# Substitutions in a nanobody against ribosome-binding factor A

The target is ribosome-binding factor A from Aeriscardovia sp.

Target sequence: MGKSEVKEGRIADFIQRTVATAIERDLKDRALRGVTVTEARVTPDLHMAYVYWICPGGGRQEAEEALERAKGKLRSRVARGCGLRTAPSLDFRYDELQDRAMRIEEKIDEALREDEKMEEESSEKRFAGEENPYRDA

Starting nanobody, numbered sequentially along the chain: QVQLVESGGGLVQAGGSLRLSCTASGREFSKQYFAWFRQAPGKEREFLATVFWRGGITYYMDSVKGRFTISRDKGKNTVYLQMDSLKPEDTAVYYCTAYPHGKASNRYWGQGTQVTVSS

A model of the two together, with the target as the first chain:
Amino acid sequence: MGKSEVKEGRIADFIQRTVATAIERDLKDRALRGVTVTEARVTPDLHMAYVYWICPGGGRQEAEEALERAKGKLRSRVARGCGLRTAPSLDFRYDELQDRAMRIEEKIDEALREDEKMEEESSEKRFAGEENPYRDA
Amino acid sequence: QVQLVESGGGLVQAGGSLRLSCTASGREFSKQYFAWFRQAPGKEREFLATVFWRGGITYYMDSVKGRFTISRDKGKNTVYLQMDSLKPEDTAVYYCTAYPHGKASNRYWGQGTQVTVSS
């Protein structure tokens, strides 16, 4: 059973990379510009792949429609390199969990930007003291 | 670029406590949000709490607020999840994650640690 899970994982990783790369480099639909592919999963019979995505900058509805329009082209790209006689069908699902986590973390980003404004006002100079620009932490 | 190893899971009776640890390795820690997720059998993954590494700012989902505490120890490159007043409903695989500040990118995931709460 471990070998089946390894094969599924390799195919899922390949699908995730292939779809993400195509969206970034090959597809020119502006509605896809903000799409980040977060995960891909394949069914054990390898007939279906669920491709999870988020759209941090908004435009989720338009991106969803654009992914549907591009589904066949994306499947063809997957088919070329997945090593299967028949490539899995693609089912795009919005990643509600990671979207929720990301939105919470964005609220922390806003608090950090407020702190940077306060430091900037006191020094008059923009000094980014919140990170180490040269070294690992 | 960040690797995460969870530990501290196990079997505990309801009402008990556990502390999970997540040791991080790699680069650029200071710009990461470290978060705990969990997944119970037959259920979807659930986001629990997050901490920003540099500033230590935390956030908790209502389901665990007051019972769980997230923290980090910069000296040990470790994130903790202190879990108190455990209930059978807390039984799950718990995952440590890291998410880069300011990037729309994938979250890094640990392998998970099993927590089982018996009644």
């Amino acid at each position: 059973m471990g070998k089946s899970e390894v094969k599924e994982g390799r195919i899922a990783d390949f699908i995730q990379r292939t779809v993400a790369t195509a969206i970034e480099r090959d597809l020119k639909d502006r509605a896809l510009r903000g799409v980040t592919v977060t995960e891909a999963r394949v069914t054990p019979d390898l007939h279906m792949a669920y491709v999870y995505w988020i759209c941090p900058g908004g435009g989720r509805q338009e991106a969803e429609e654009a992914l549907e329009r591009a589904k066949g082209k994306l499947r063809s790209r997957v088919a070329r390199g997945c090593g299967l006689r028949t490539a899995p069908s693609l089912d795009f699902r919005y990643d509600e969990l990671q979207d929720r986590a990301m939105r919470i973390e964005e609220k922390i980003d806003e608090a950090l930007r407020e702190d940077e404004k306060m430091e900037e006002e006191s020094s008059e100079k923009r000094f980014a003291g919140e990170e180490n620009p040269y070294r690992d932490a | 670029q960040v690797q995460l190893v969870e530990s501290g899971g196990g079997l505990v009776q309801a009402g008990g406590s556990l502390r999970l640890s997540c040791t991080a390795s790699g680069r650029e820690f200071s710009k990461q949000y470290f978060a705990w997720f969990r997944q119970a059998p037959g259920k979807e993954r659930e986001f629990l709490a997050t901490v920003f590494w540099r500033g230590g700012i935390t956030y908790y989902m209502d389901s665990v607020k007051g019972r769980f505490t997230i923290s980090r120890d910069k000296g040990k490159n470790t994130v903790y999840l202190q879990m108190d007043s455990l209930k059978p409903e807390d039984t799950a695989v718990y995952y440590c994650t890291a998410y880069p500040h300011g990037k729309a990118s994938n979250r890094y995931w640990g392998q998970g640690t099993q927590v089982t709460v018996s009644s």

All structures and outcomes below are computed predictions, plausible but untested by experiment.

Design 1. G26Y, Y59M and N106K change one residue in each binding loop of the starting nanobody, the first incumbent. G26 (CDR1) has no stable target contact, Y59 (CDR2) rests on target I104, and N106 (CDR3) on target T38. Together the substitutions make predicted binding weaker. The variant cannot be placed reliably on the target, and no single substitution can be blamed.

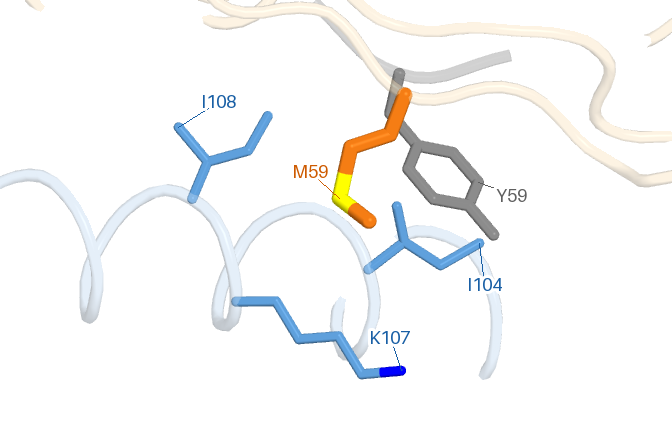
Y59M beside target I104, K107 and I108, with the old side chain gray, the new one orange and target residues blue. In every panel, a dashed line is a polar contact in that particular model; a bond that most other predictions lack is treated as absent in the text.

Design 2. W53R replaces a CDR2 tryptophan that has no consistent partner on the target. Versus the incumbent, the variant is predicted to be a much weaker binder. Its position is uncertain, and the contacts do not explain the loss.

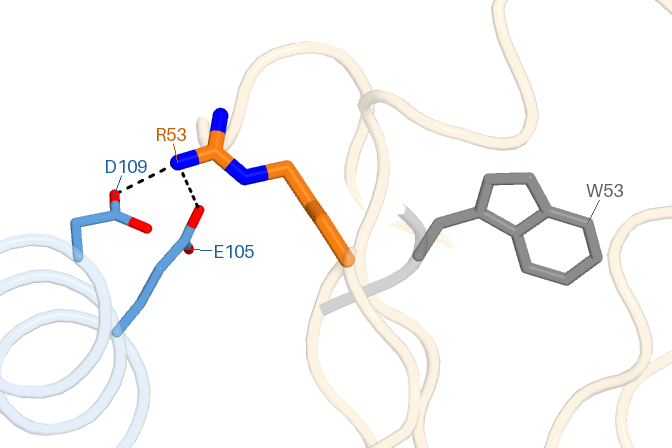
W53R with target E105 and D109.

Design 3. R54Q removes the charge from the next CDR2 residue, also without a lasting target contact. The predicted result is poorer binding. No dependable complex emerges, so the reason remains open.

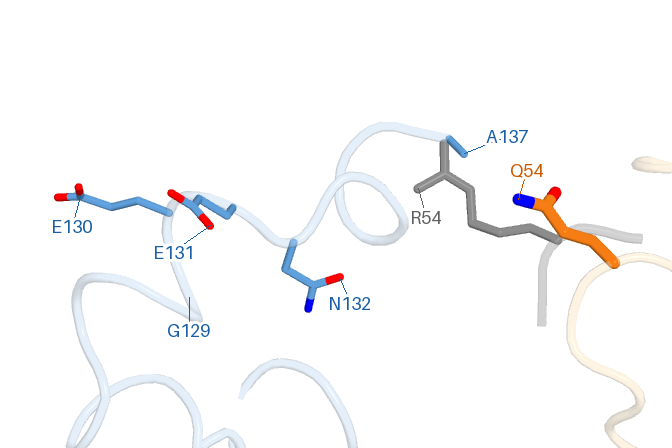
R54Q with target G129, E130, E131, N132 and A137.

Design 4. Y59M is combined with Y99N and N106Y in CDR3. Y59 lies against target I104 and N106 against target T38, while Y99 grazes target M102 and E105. With these substitutions, affinity is expected to decrease sharply. The binding geometry is unresolved; losing two aromatic rings beside the target's helix may contribute, but neither loss is tested alone.

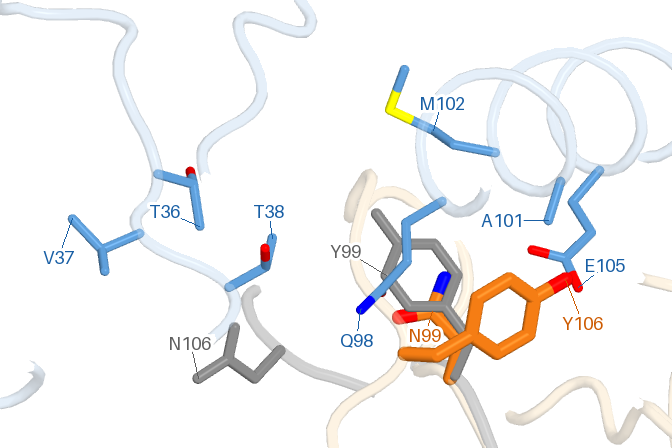
N106Y and Y99N, laid onto the earlier design's pose, near target T36, T38, M102 and E105.

Design 5. Y99R replaces the tyrosine that grazes target M102 and E105. Judged against the incumbent, the variant's modelled hold on the target is firmer, and it becomes the incumbent. R99 presses against M102 and forms a salt bridge with E105. The nanobody shifts, so that its Y59 reaches target I108 and its R107 hydrogen-bonds to target Q98, while its N106 leaves target T38. Arginine probably suits this site because its aliphatic stem can lie along methionine while its charged tip pairs with glutamate.

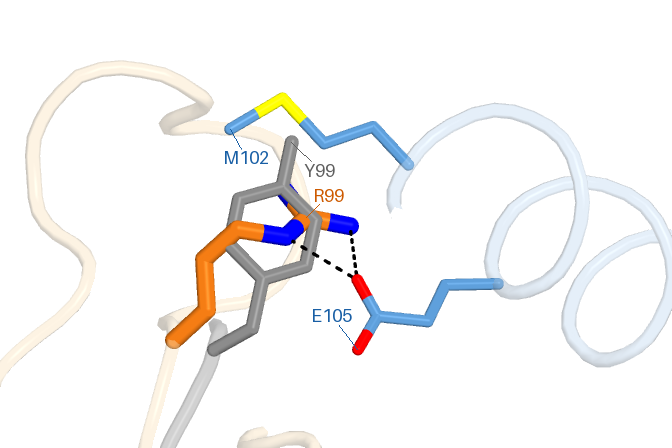
Y99R with target M102 and E105.

Design 6. T58I alters a CDR2 threonine in marginal contact with target I108. It makes predicted binding essentially no different and is not kept. Isoleucine also only brushes I108, so its added hydrophobic surface probably goes unused.

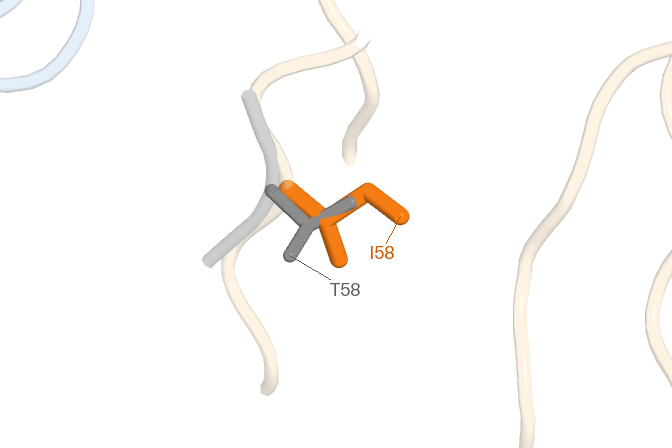
T58I, with no target residue close enough to be drawn.

Design 7. A104S adds a hydroxyl to a CDR3 alanine that sits against target T36. Versus the incumbent, the variant is predicted to be about an equally good binder, and alanine stays. Serine only skims T36 and gains no hydrogen bond to the target, which may be why it offers no advantage.

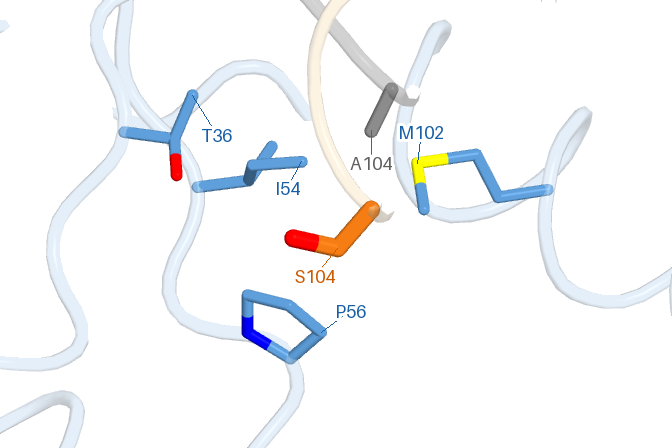
A104S with target T36, I54, P56 and M102.

Design 8. S30D and Y33N in CDR1 accompany A104N. S30 has no regular target contact, Y33 lies on target E105 and I108 and hydrogen-bonds to the E105 backbone, and A104 meets target T36. The computed result is improved binding, and all three substitutions carry forward. D30 stays free of steady contact, N33 hydrogen-bonds to target D109, and N104 meets target P56 and makes a backbone hydrogen bond with target E106. As the nanobody shifts, its F52 gains contact with target E105 and I108, and its W53 hydrogen-bonds to D109. Binder F47, R54 and I57 lose their links to target I104, E116 and I108, respectively. A smaller residue 33 may let CDR2 settle against the helix, although the credit cannot be divided.

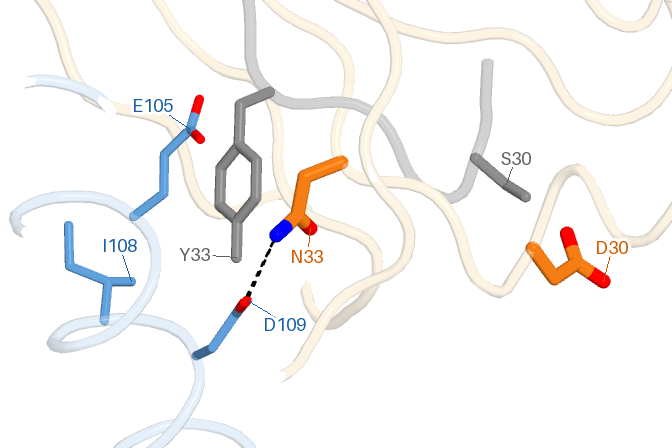
Y33N and S30D with target E105, I108 and D109.

Design 9. N33K replaces the asparagine that hydrogen-bonds to target D109. With lysine here, affinity is expected to decrease, so N33 stays. K33 forms a salt bridge with D109, and binder F47 and R54 regain their lost contacts. However, binder T50 loses its hydrogen bond to target E105, and binder W53 loses both its bond to D109 and its contact with target L112. The longer side chain apparently disturbs CDR2 by more than a new charge pair repays.

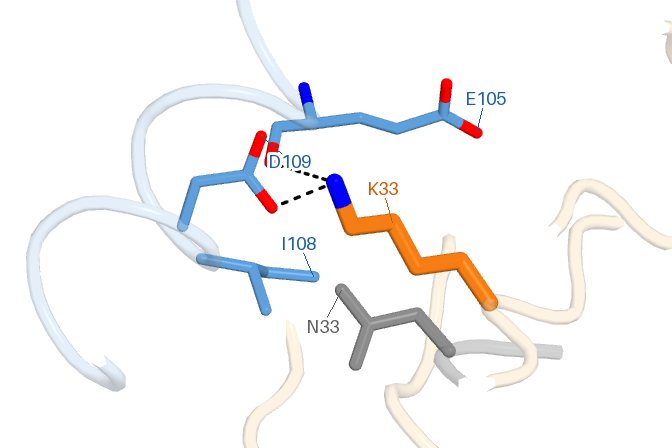
N33K with target E105, I108 and D109.

Design 10. F52L and R54K in CDR2 are combined with N106F. F52 covers target E105, I108 and L112; R54 lies along target E116 and pairs with E119; N106 grazes target T36. Judged against the incumbent, the variant's predicted hold is far looser. No trustworthy arrangement is found. Lysine may be a poor substitute for arginine's broad charged group, but the other substitutions could equally be responsible.

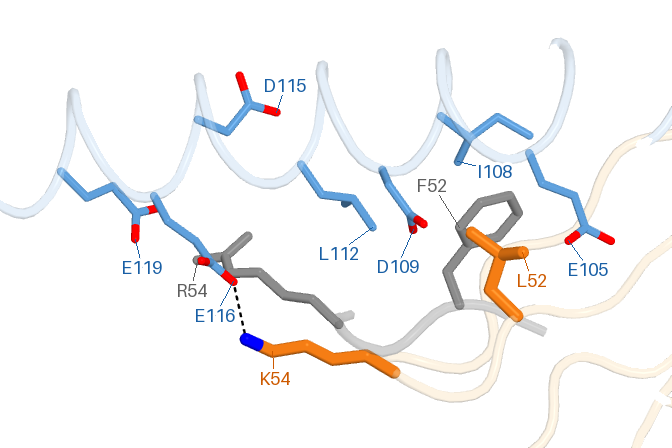
F52L and R54K near target E105, I108, L112, E116 and E119.

Design 11. F52V alone shrinks the side chain covering target E105, I108 and L112. It makes predicted binding stronger and is adopted. V52 fits against target E105, I108 and D109, and framework residues F37 and R45 gain contact with target A101 and L97, respectively. Binder N33 trades its hydrogen bond to D109 for contact with E105, and binder W53 leaves target L112 and E116. A compact hydrophobic residue probably lets the helix lie more evenly across CDR2 and the framework.

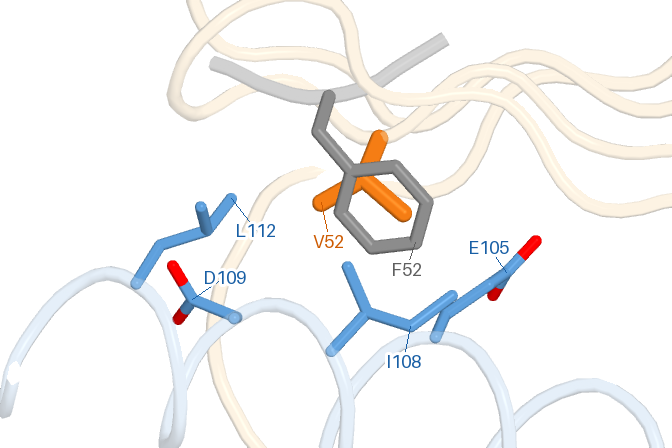
F52V with target E105, I108, D109 and L112.

Design 12. R54I, I57R and R107K are made together. R54 now contacts target L112 and R113 and forms salt bridges with D109 and E116. I57 (CDR2) rests on target I108 and L112, and R107 (CDR3) pairs with target E105. Versus the incumbent, the variant is expected to be a much weaker binder. Its placement is unreliable. Removing the charge at 54 and bringing one to a hydrophobic patch at 57 are both plausible causes, though neither is isolated.

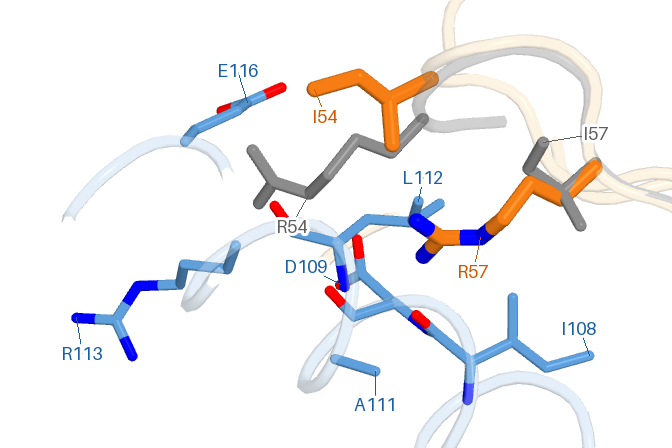
R54I and I57R, laid onto the earlier design's pose, near target I108, D109, L112, R113 and E116.

Design 13. I57A is joined by K103G and S105G in CDR3. I57 rests on target I108 and L112, K103 brushes target P56, M102 and E106, and S105 has no persistent contact. The predicted result is improved binding, and this design becomes the incumbent. A57 keeps the L112 contact, G103 has no stable partner, and G105 lightly meets target T36, I54, P56 and M102. Binder N104 gains a backbone hydrogen bond with T36. The flanking glycines may let CDR3 bend toward that strand, but their effect cannot be separated from that of I57A.

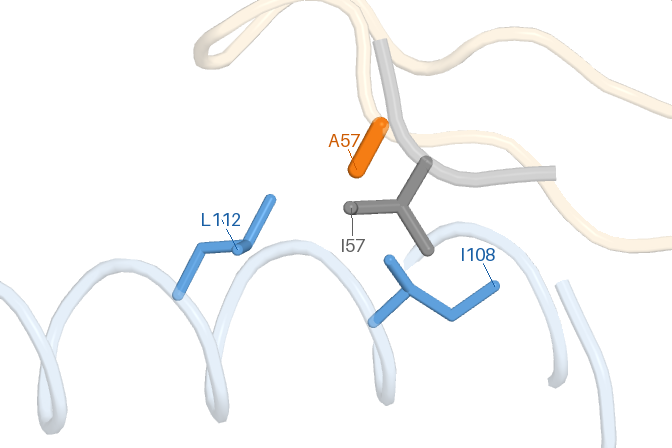
I57A with target I108 and L112.

Design 14. N33Q adds one methylene to the side chain lying against target E105. With this substitution, affinity is expected to decrease steeply. The variant has no well-defined position on the target. Together with N33K, this suggests that the rearranged interface leaves little room for a longer side chain at 33, charged or neutral.

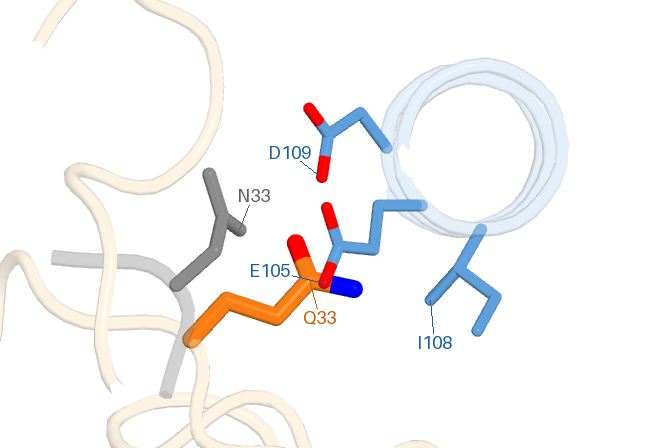
N33Q with target E105, I108 and D109.

Design 15. R99F replaces the arginine that now contacts target M102 and forms salt bridges with both E105 and E106. Judged against the incumbent, the variant's modelled hold is much looser. The nanobody binds in a different arrangement, with F99 against target L97, Q98 and A101. Hydrophobic contact apparently cannot replace the charge pairs that help position the binder.

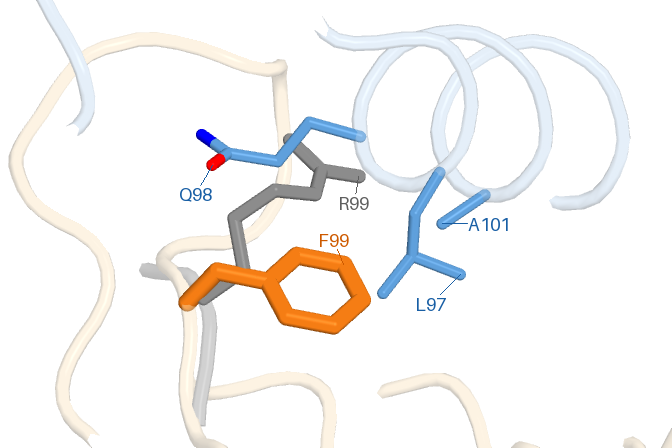
R99F, with the old binder laid onto the new pose, beside target L97, Q98 and A101.

Design 16. F34H in CDR1 accompanies R99P and N106D. F34 lightly touches target E105, R99 engages target M102, E105 and E106, and N106 skims target T36 and V37. The combination makes predicted binding far weaker. No clear complex results. Proline cannot form the salt bridges and also constrains the backbone, making it a likely contributor, though the other substitutions may matter too.

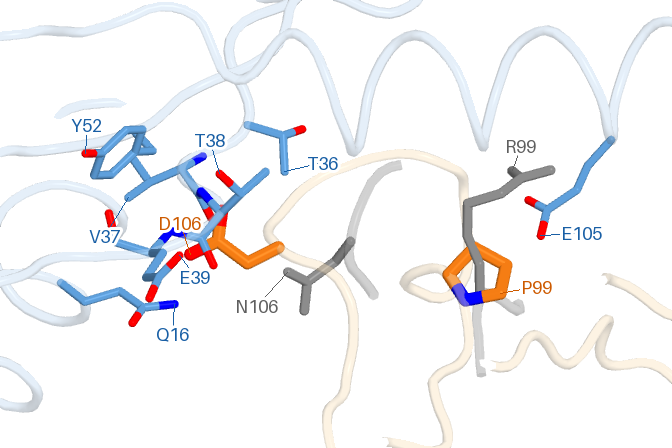
R99P and N106D, laid onto the earlier design's pose, near target T36, V37, T38, E39 and E105.

Design 17. A57S, R99Y and R107F are combined. A57 touches target L112, R99 pairs with target E105 and E106, and R107 pairs with E105 while lying against target Q98. Versus the incumbent, the variant is predicted to be a far weaker binder. In the shifted complex, S57 only grazes target I108 and L112. Y99 contacts target A101, M102 and E105 and hydrogen-bonds to the A101 backbone, while F107 meets target T36, T38, I54 and Q98. Binder H101 gains contact with target D109, but binder T50 and W53 lose their hydrogen bonds to E105 and D109. The new aromatic contacts probably cannot offset the lost polar network.

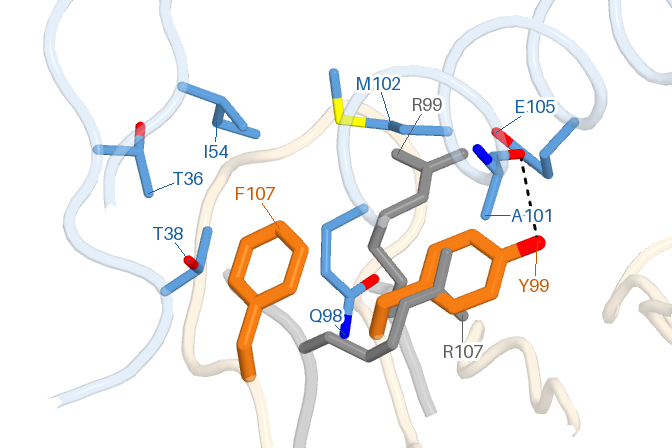
R107F and R99Y with target T36, T38, I54, Q98, A101, M102 and E105.

Design 18. R99Y alone restores the starting tyrosine in place of the arginine paired with target E105 and E106. The predicted result is much poorer binding, and R99 stays. The nanobody adopts a different arrangement, with Y99 on target L97, Q98 and A101, as for phenylalanine. This substitution is thus sufficient for a large loss, most likely through the missing salt bridges.

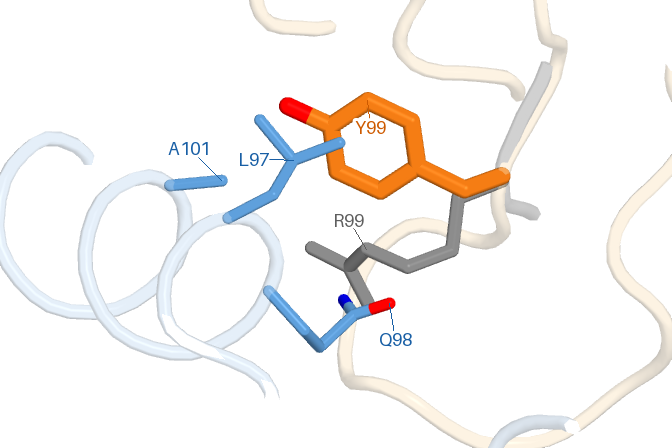
R99Y, with the old binder laid onto the new pose, beside target L97, Q98 and A101.

The best design overall is design 13, which carries S30D, Y33N, F52V, I57A, Y99R, K103G, A104N and S105G. It is predicted to bind far better than the starting nanobody, and its interface is modelled with confidence.

Final sequence: QVQLVESGGGLVQAGGSLRLSCTASGREFDKQNFAWFRQAPGKEREFLATVVWRGGATYYMDSVKGRFTISRDKGKNTVYLQMDSLKPEDTAVYYCTARPHGGNGNRYWGQGTQVTVSS

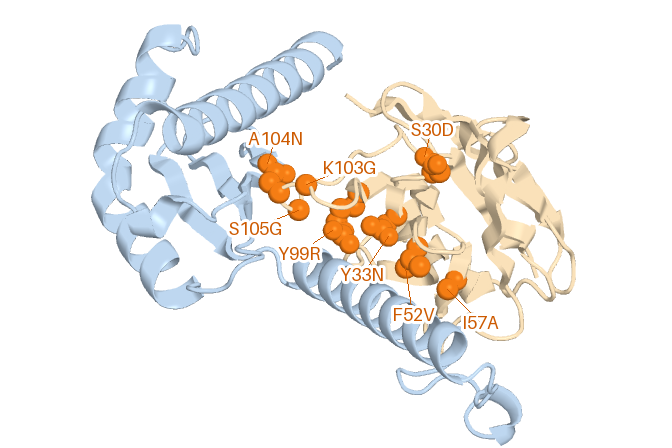
The whole final complex, with the target pale blue, the binder pale orange and side chains that differ from the start as orange spheres.

The predictions favor a binder that follows the target's helix from L97 to E116 and meets its acidic residues with arginines. The clearest case is binder R99, which pairs with target E105 and E106. Binder R107 also pairs with E105, and R54 with target D109 and E116, although the evidence for these is less direct. Hydrogen bonds from binder T50 to E105 and from W53 to D109 complete the polar network.

The helix's nonpolar surface favors hydrophobic partners: binder F37, F47 and Y59 cover target L97, A101, I104 and I108. Nearby, compact side chains fare well, with asparagine at 33, valine at 52 and, less certainly, alanine at 57. On the target's strands, binder R45 pairs with E39, and the glycine-flanked N104 makes a backbone hydrogen bond with T36.

The predictions argue against aromatic residues in place of binder R99, longer side chains at 33, and the tested replacements of W53 and R54. They also suggest that a new salt bridge or aromatic contact is a poor trade when it displaces the hydrogen bonds of T50 and W53.